# A minibinder on the helices and loops of a Legionella ankyrin repeat protein

The surface that this binder covers, on an ankyrin repeat protein from Legionella, is made of neighbouring helices and an adjoining loop. Aromatic and aliphatic side chains lie among polar ones, with acidic residues toward one end and basic residues toward the other. The binder is a helical miniprotein of 64 residues.

Target sequence: MKLIEYVRSKNINEVETRLSNSYIEDKEINDAFQEACGLGYSNFVELFLNDKRVNPSSPSIQAIDYSFSPSLTDSFGLQQACYNGHLDIVDLLLKDKRSDPSAGDYRCIKLIVDKAESNNNYKQILQKLTDYCWNNYLDYRTGLGDKLSAKIDTILAKDTYNSDESYSIRHHK

Starting binder sequence: MELTEEDRDEIGELGSVLTEEETIEFQNMSEEERAEFIKENAHKFDENQLYILMMLGRNSQARQ

In silico complex, binder last:
């Protein structure tokens, strides 16, 4: 039985045993890690992030079957966590720093922008992703284009705050 | 299949690749059945739509 099946069945003891006692190919471990991210199992994600064979930047193993454009599924664990609304997993992955939000032309952001308009959990994920990008010099605004960037600014009220300062100056009359 | 809303923006409306009934049927397939479905129908979808189908198949328990 592959490691991913023990993740799906929430058998953390067997995952720990397999990681300690078995040779496992990197792609099998990274597939299981990505599944844990998508399922929102933070205890499994923490366990995997401490294993030297885990590469949080890794693409989906399934992407080979679909001949996707290069890098489309890079950092697939982060893309999964974002898509499924797992704020705690996003926090873990961003603190770990090995996941790259710019992967697939900021696909993790593209996946959630519309949901963030009406769902506070996705809005908080969007806020964390954009804050991380600013702090790490990732220009998501150029990568996403003007239309999506304006939508993000509206959802997060970023440009509105700057306009409010200009507006406040005008109102000192 | 009703994909007209996808033409407005890039991948911003991710839930409209399949109907709700088609999504349930797709997620109830085995991994092998889903792979065959995607292979047989790949010409009907663009890359972003194929990506969403992969995500739906991998984690059918995605919640709000």
């Amino acid at each position: 039985m592959k490691l991913i099946e023990y993740v799906r069945s929430k058998n953390i003891n067997e995952v720990e045993t397999r990681l300690s006692n078995s040779y496992i190919e990197d792609k099998e471990i990274n597939d299981a890690f990505q599944e844990a991210c998508g399922l929102g199992y933070s205890n499994f994600v923490e366990l995997f992030l401490n294993d030297k064979r885990v590469n949080p930047s890794s693409p989906s193993i399934q992407a080979i079957d679909y001949s996707f454009s290069p890098s489309l599924t890079d950092s697939f664990g982060l893309q999964q966590a974002c898509y499924n609304g797992h704020l705690d997993i996003v926090d873990l992955l961003l603190k770990d720093k090995r996941s790259d939000p710019s992967a697939g032309d900021y696909r993790c952001i593209k996946l959630i922008v519309d949901k963030a308009e009406s769902n506070n959990n996705y809005k908080q994920i969007l806020q964390k992703l954009t804050d991380y990008c600013w702090n790490n010099y990732l220009d998501y605004r150029t990568g996403l284009g003007d239309k999506l960037s304006a939508k993000i600014d509206t959802i997060l009220a970023k440009d509105t705050y700057n306009s409010d300062e200009s507006y406040s100056i005008r109102h000192h009359k | 299949m009703e994909l007209t809303e996808e033409d407005r923006d890039e991948i911003g409306e991710l839930g409209s690749v399949l109907t709700e009934e088609e999504t349930i049927e797709f997620q109830n397939m085995s991994e092998e059945e889903r792979a065959e479905f995607i292979k047989e129908n790949a010409h009907k979808f663009d890359e972003n739509q194929l990506y969403i189908l992969m995500m739906l198949g991998r984690n059918s328990q995605a919640r709000q």

All structures and all shifts in affinity described here are computed by a model, not measured.

At the start, most contacts come from the binder's helix 4. Its Y51, M54 and M55 gather around target F76, and its R58 forms salt bridges with target D31 and E35. Each round alters the running best, initially the starting design, and is compared with it.

## Helix 4 and the surface around target F76

Round 1 makes the change M55I, and predicted affinity decreases. The binder's methionine, in helix 4, lies against target F76, Q80 and Y83. With isoleucine the model cannot place the binder reliably, so there are no new contacts to compare. A shorter, branched side chain may fit poorly among the neighbours it has in this design. M55 stays.

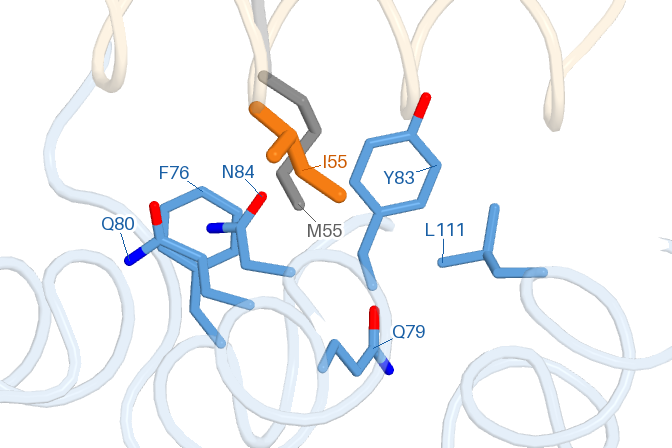
M55I beside target F76, Q80 and Y83, with the old side chain in gray, the new one in orange and the target's residues in blue. In every panel, a dashed line is a polar contact in that particular model; the text goes by what most predictions agree on, which may be fewer bonds.

Round 2 combines E31Y with M55E, and predicted affinity decreases sharply. Binder E31, in helix 3, only grazes target R8, whereas M55 is well engaged with the target's aromatic rings. Again no dependable complex emerges. The cost of drawing a carboxylate out of water to lie against those rings is a likely cause, although the two changes are not separated. Both are dropped.

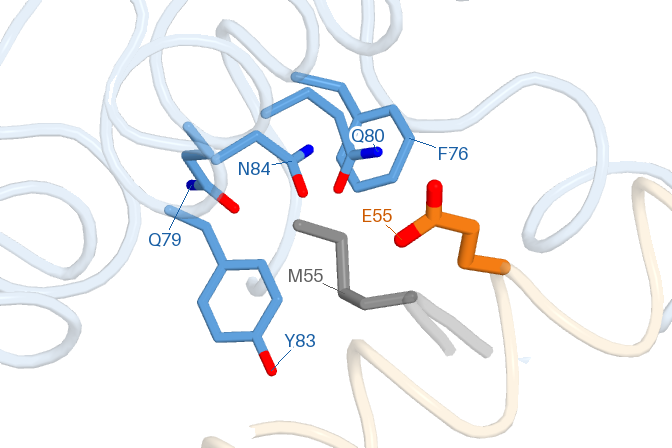
M55E with target F76, Q79, Q80, Y83 and N84.

In round 3, E47L and Y51V together increase predicted affinity. Both lie in helix 4. Binder E47 touches target F68 and L72 and hydrogen bonds to S69, while leucine keeps only the L72 contact. Binder Y51 spreads across target F68, L72, T73, F76, R107 and L111 and hydrogen bonds to Q79, while valine reaches just L72 and R107.

The binder also shifts on the target. Its helix 3 brings A35 and K39 against target Y66 and I38 against target F68, and its M54 leaves target F76. Removing the bulky ring may let the helices settle more comfortably, so a side chain with many contacts need not be the best fit. This variant becomes the running best.

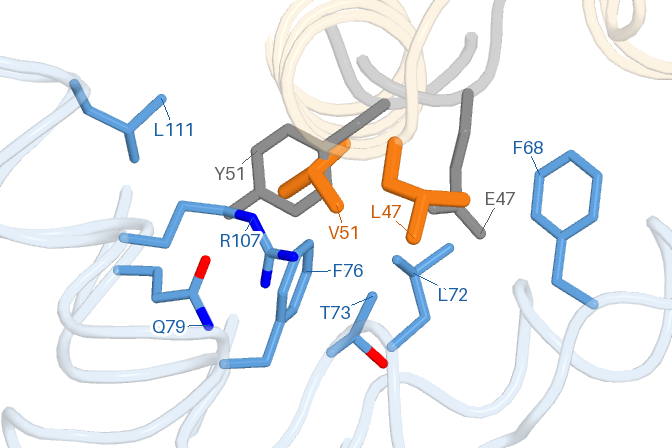
Y51V and E47L among target F68, L72, F76, Q79 and R107.

## Helix 1 and the region of target Y83

Round 4 introduces E6V and E10A, giving a large increase in predicted affinity. Neither of these helix 1 glutamates has a lasting contact with the target. The new valine rests on target Y83 and N84, and the alanine brushes Y83. Nearby, binder E5 gains a hydrogen bond to target N119 and binder D9 a salt bridge to target K115, although binder I11 and M55 lose touch with target K110 and L111, respectively.

Replacing unpartnered charges with small nonpolar groups plausibly lets helix 1 lie against the tyrosine. The credit belongs to the pair, and both are carried forward.

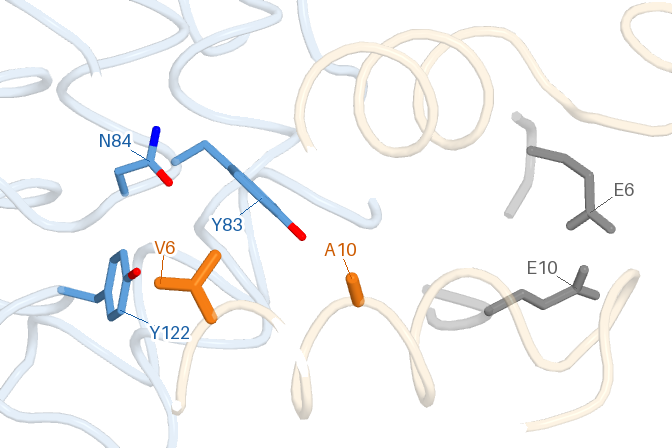
E6V and E10A near target Y83, N84 and Y122, with the old binder laid onto the new pose.

Round 5 tries E13D with A35Q, and predicted affinity is about the same. Binder E13 lies against target Y83, hydrogen bonds to it and forms a salt bridge with target K115. The shorter aspartate retains only the hydrogen bond, but the backbone of binder A10 gains one to the same tyrosine, perhaps in compensation. In helix 3, glutamine touches target Y66 as alanine does. Neither change is kept.

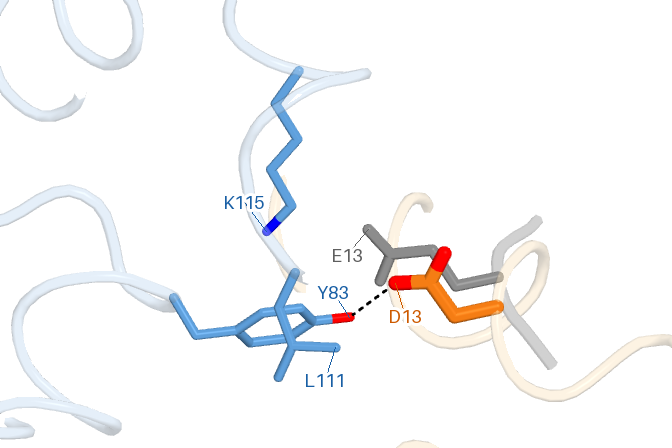
E13D with target Y83, L111 and K115.

When round 6 pairs E13D with Q61Y, predicted affinity decreases steeply. The aspartate behaves as before, which casts suspicion on Q61Y, near the end of helix 4. Yet glutamine and tyrosine both rest against target R8, and the remaining differences are modest, such as binder L50 parting from target L72. The contacts do not explain so large a loss, and the running best stands.

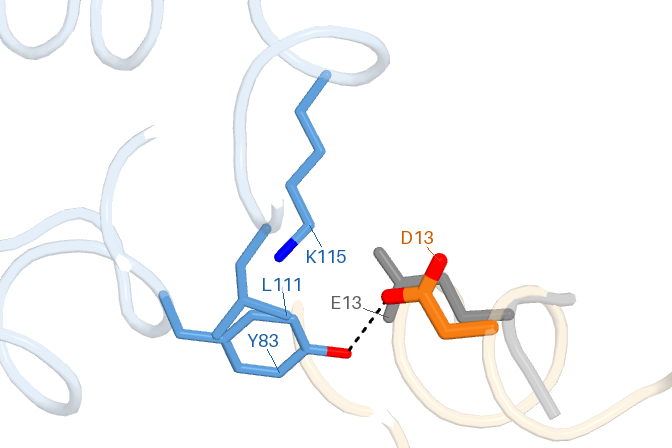
E13D in the round 6 variant, beside target Y83, L111 and K115.

## Along helix 4, from the acidic patch to target L72

Round 7 brings E5K and R58Y, with a large decrease in predicted affinity. Binder R58 forms salt bridges with target D31 and E35, hydrogen bonds to the D31 backbone and to target Q62, and leans on target F76. Tyrosine still hydrogen bonds to D31 and touches E35 and F76, but offers the acids no positive charge. In helix 1, lysine gives up the hydrogen bond from binder E5 to target N119. The lost salt bridges seem the heavier cost, though either change may contribute. Both are discarded.

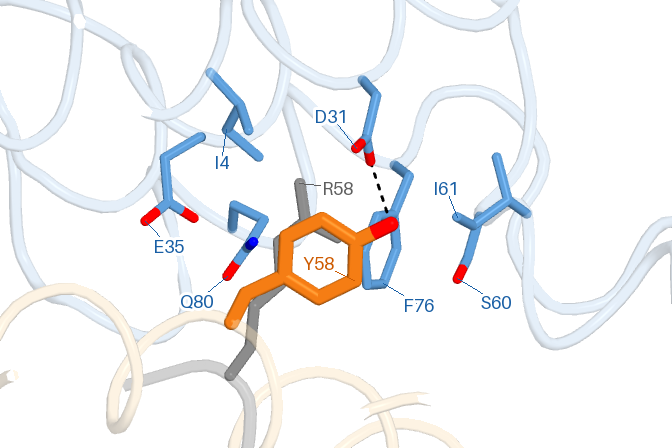
R58Y facing target D31, E35 and F76.

The changes in round 8 are V51G and M54N, and predicted affinity decreases greatly. In the running best, V51 meets target L72, R107 and L111, and M54 meets target Q62, A63 and F68. The variant has no trustworthy placement on the target. Both replacements remove nonpolar surface, and both are poor helix formers, so packing and the stability of helix 4 may suffer together. Neither is adopted.

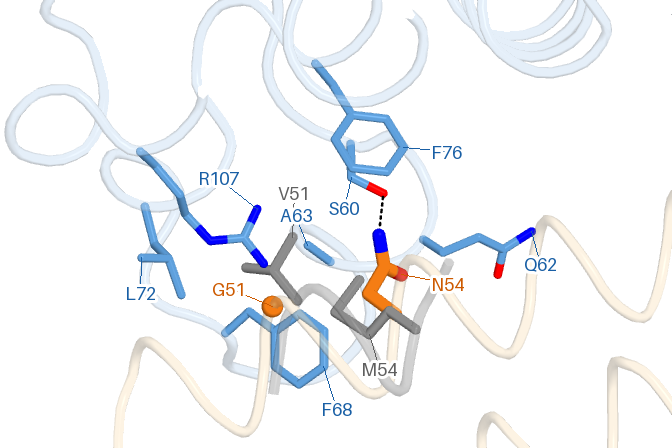
M54N and V51G with target Q62, A63, F68, L72 and R107.

Round 9 makes the single change L47E, which leaves predicted affinity essentially level. The restored glutamate touches target L72, as leucine does, and adds a salt bridge to target R107. An exposed ion pair often repays little more than the water it displaces. The result also suggests that Y51V drives the gain in round 3, although helix 1 has changed since then. L47 remains.

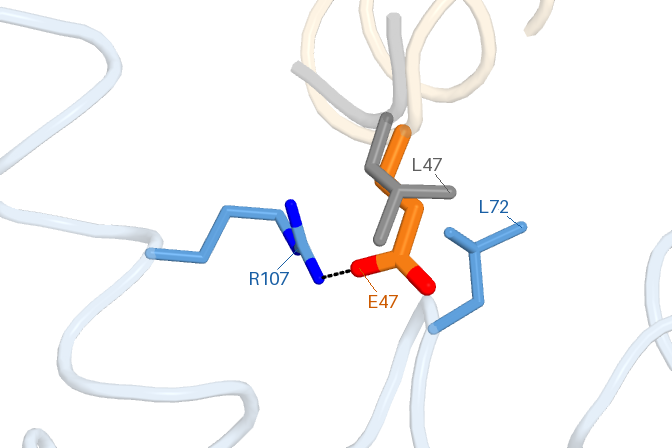
L47E beside target L72 and R107.

## The basic patch and the loop bearing target Y66

With E13D and G15S in round 10, predicted affinity holds steady. Binder position 15, in helix 1, makes no persistent target contact as either glycine or serine. The aspartate again loses the salt bridge to target K115, while the backbone of binder A10 gains its hydrogen bond to target Y83. That salt bridge therefore appears dispensable. The running best is unchanged.

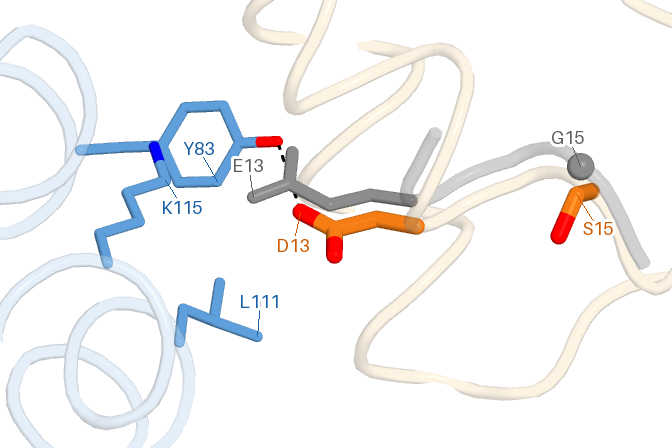
E13D and G15S with target Y83, L111 and K115.

Round 11 tests A42K and N48D, and predicted affinity hardly moves. In helix 3, lysine preserves the alanine's contact with target F68. In helix 4, N48 hydrogen bonds to target R107 and rests on K110, whereas aspartate forms salt bridges with both and also touches target L111. The charges are complementary, but binder L50, V51 and M55 each lose some packing, which may cancel any benefit. The pair is set aside.

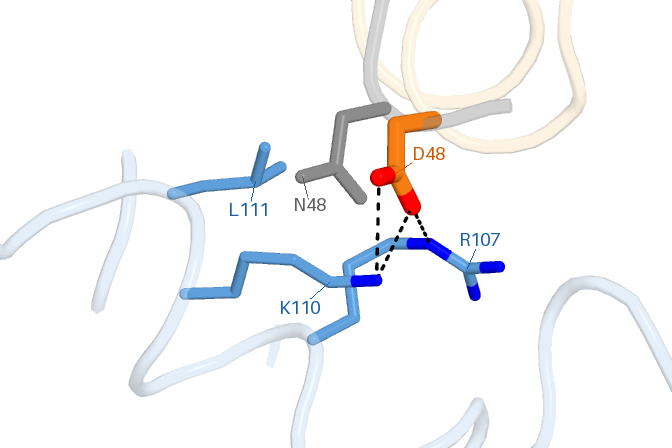
N48D among target R107, K110 and L111.

K39A, in round 12, makes no appreciable difference to predicted affinity. The helix 3 lysine lies against target Y66, and alanine no longer reaches it. Binder L50 also slips off target L72. A flexible side chain at the rim of an interface may contribute little even when it touches a ring. The running best keeps K39.

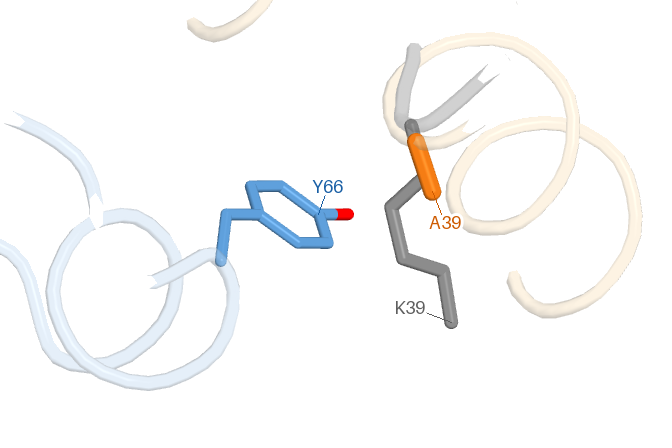
K39A next to target Y66.

## Where helices 3 and 4 meet the target

Round 13 changes two positions, I38K and N59H, and predicted affinity decreases markedly. Binder I38, in helix 3, sits against target Y66 and F68. Lysine instead hydrogen bonds to target Q62 and touches I64, and binder A35, A42 and L50 lose their contacts with those rings as well. In helix 4, histidine forfeits the hydrogen bond from binder N59 to target N84. Either loss could matter, and neither change goes forward.

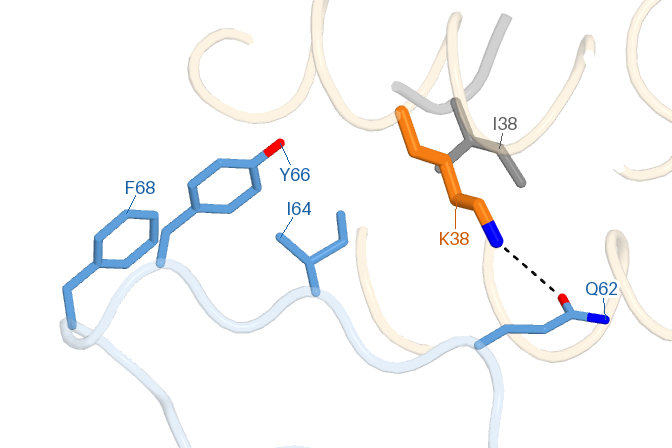
I38K with target Q62, I64, Y66 and F68.

In round 14, I38E and A62E produce a large decrease in predicted affinity. Glutamate at binder position 38 only skims target Y66 and F68. At the end of helix 4, A62 lightly contacts target R8, E35 and L39, and its replacement settles on L39, possibly bringing a negative charge near the acidic patch. Charges of both signs now fare badly at position 38, which suggests a preference for a nonpolar side chain, although each comes with a second change. The variant is dropped.

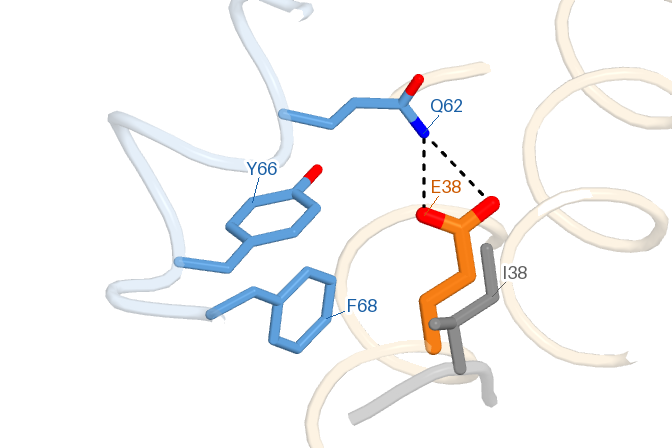
I38E beside target Q62, Y66 and F68.

Round 15 joins A35I to M55Q, and predicted affinity decreases. Isoleucine in helix 3 loses the alanine's contact with target Y66. Glutamine in helix 4 keeps target Q80 and Y83 and adds a hydrogen bond to N84, but lets go of F76 and Q79. A polar bond may be a poor exchange for covering the phenylalanine, though the loss at Y66 could also count. Both original residues stay.

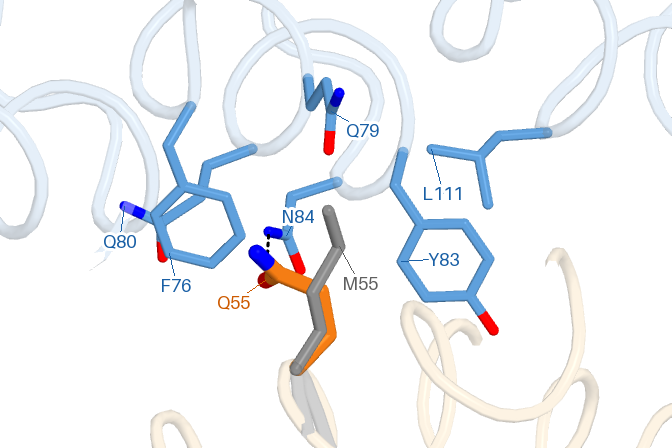
M55Q among target F76, Q79, Q80, Y83 and N84.

After A42Q and Q61D in round 16, predicted affinity is much as before. Binder position 42 trades packing against target F68 for a hydrogen bond to the backbone of target Y66. Aspartate at binder position 61 makes only glancing contact with target R8. Close packing there seems unnecessary, so the trouble in round 6 may lie in the bulk of tyrosine. Neither change is retained.

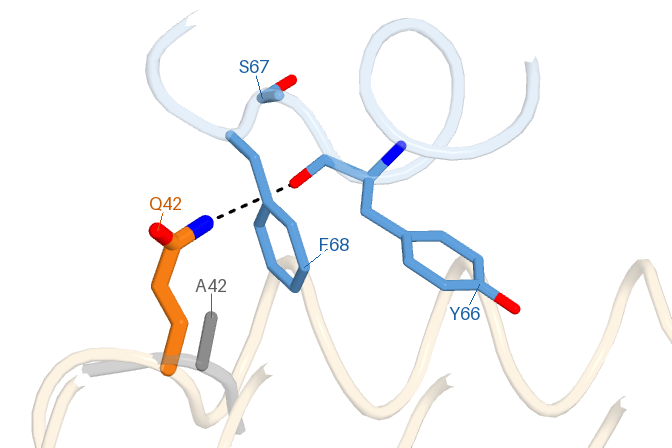
A42Q alongside target Y66, S67 and F68.

## The middle and base of helix 4

Round 17 applies M55I to the running best, and predicted affinity increases. Isoleucine keeps the methionine's contacts with target F76, Q80 and Y83 and releases Q79. The backbone of binder A10 gains a hydrogen bond to target Y83, while binder R58 comes near the like charge of target R8.

The same change lowers predicted affinity in round 1, but the binder has since shifted and brought helix 1 against target Y83. A compact, less flexible side chain may suit these new surroundings, though the contacts alone do not establish why. This variant becomes the running best.

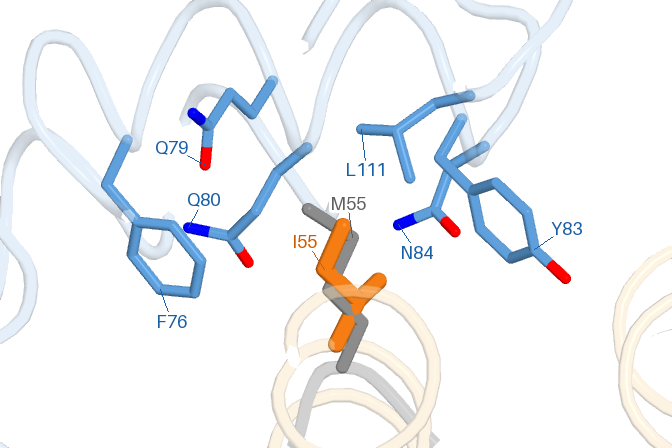
M55I in the round 17 variant, with target F76, Q79, Q80 and Y83.

Round 18 combines D46T with N48D, and predicted affinity is effectively unchanged. Binder position 46, in a loop, has no stable target contact with either side chain. Aspartate at binder position 48 again forms salt bridges with target R107 and K110, replacing the asparagine's hydrogen bonds to R107 and the K110 backbone. One set of polar interactions seems about as useful as the other, and the changes are not kept.

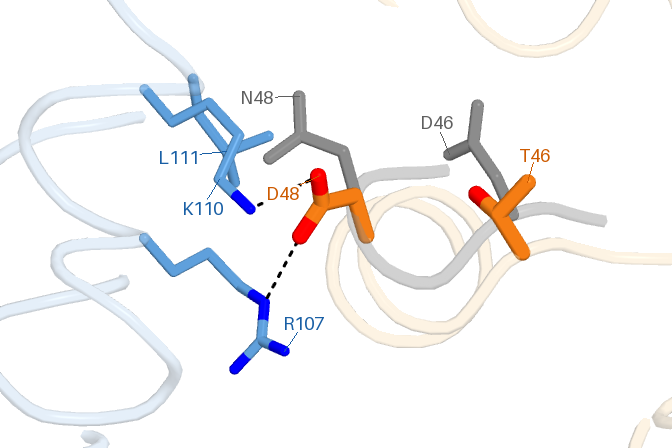
N48D and D46T with target R107, K110 and L111.

## The interface as a whole

The best design overall comes from round 17. It carries E6V, E10A, E47L, Y51V and M55I, its complex is modelled with confidence, and its predicted affinity is far above that of the start.

Final binder sequence: MELTEVDRDAIGELGSVLTEEETIEFQNMSEEERAEFIKENAHKFDLNQLVILMILGRNSQARQ

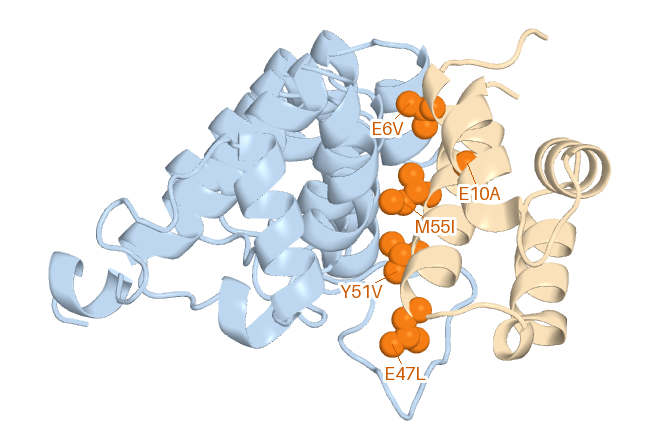
The whole final complex, with the target in pale blue, the binder in pale orange and the side chains that differ from the start as orange spheres.

The predictions favor an interface carried by helix 4, with compact nonpolar side chains at its centre. Binder V51 covers target L72, R107 and L111, binder I52 covers target Y83 and L111, and binder I55 covers target F76, Q80 and Y83. Isoleucine is preferred to methionine at position 55 only with the other retained changes present. Around this centre, the favored design pairs R58 with target D31 and E35, and N59 with target N84.

On helix 1, the predictions favor small nonpolar residues at positions 6 and 10, facing target Y83, with E5 and D9 reaching target N119 and K115. They tolerate either acid at binder position 13, leucine or glutamate at 47, and asparagine or aspartate at 48. Extra salt bridges to the target's basic patch bring no clear predicted gain.

The features to avoid are inferred from paired changes and are less certain: a charge at binder position 38, glutamate or glutamine at 55, tyrosine at 58 or 61, and the joint loss of nonpolar side chains at 51 and 54.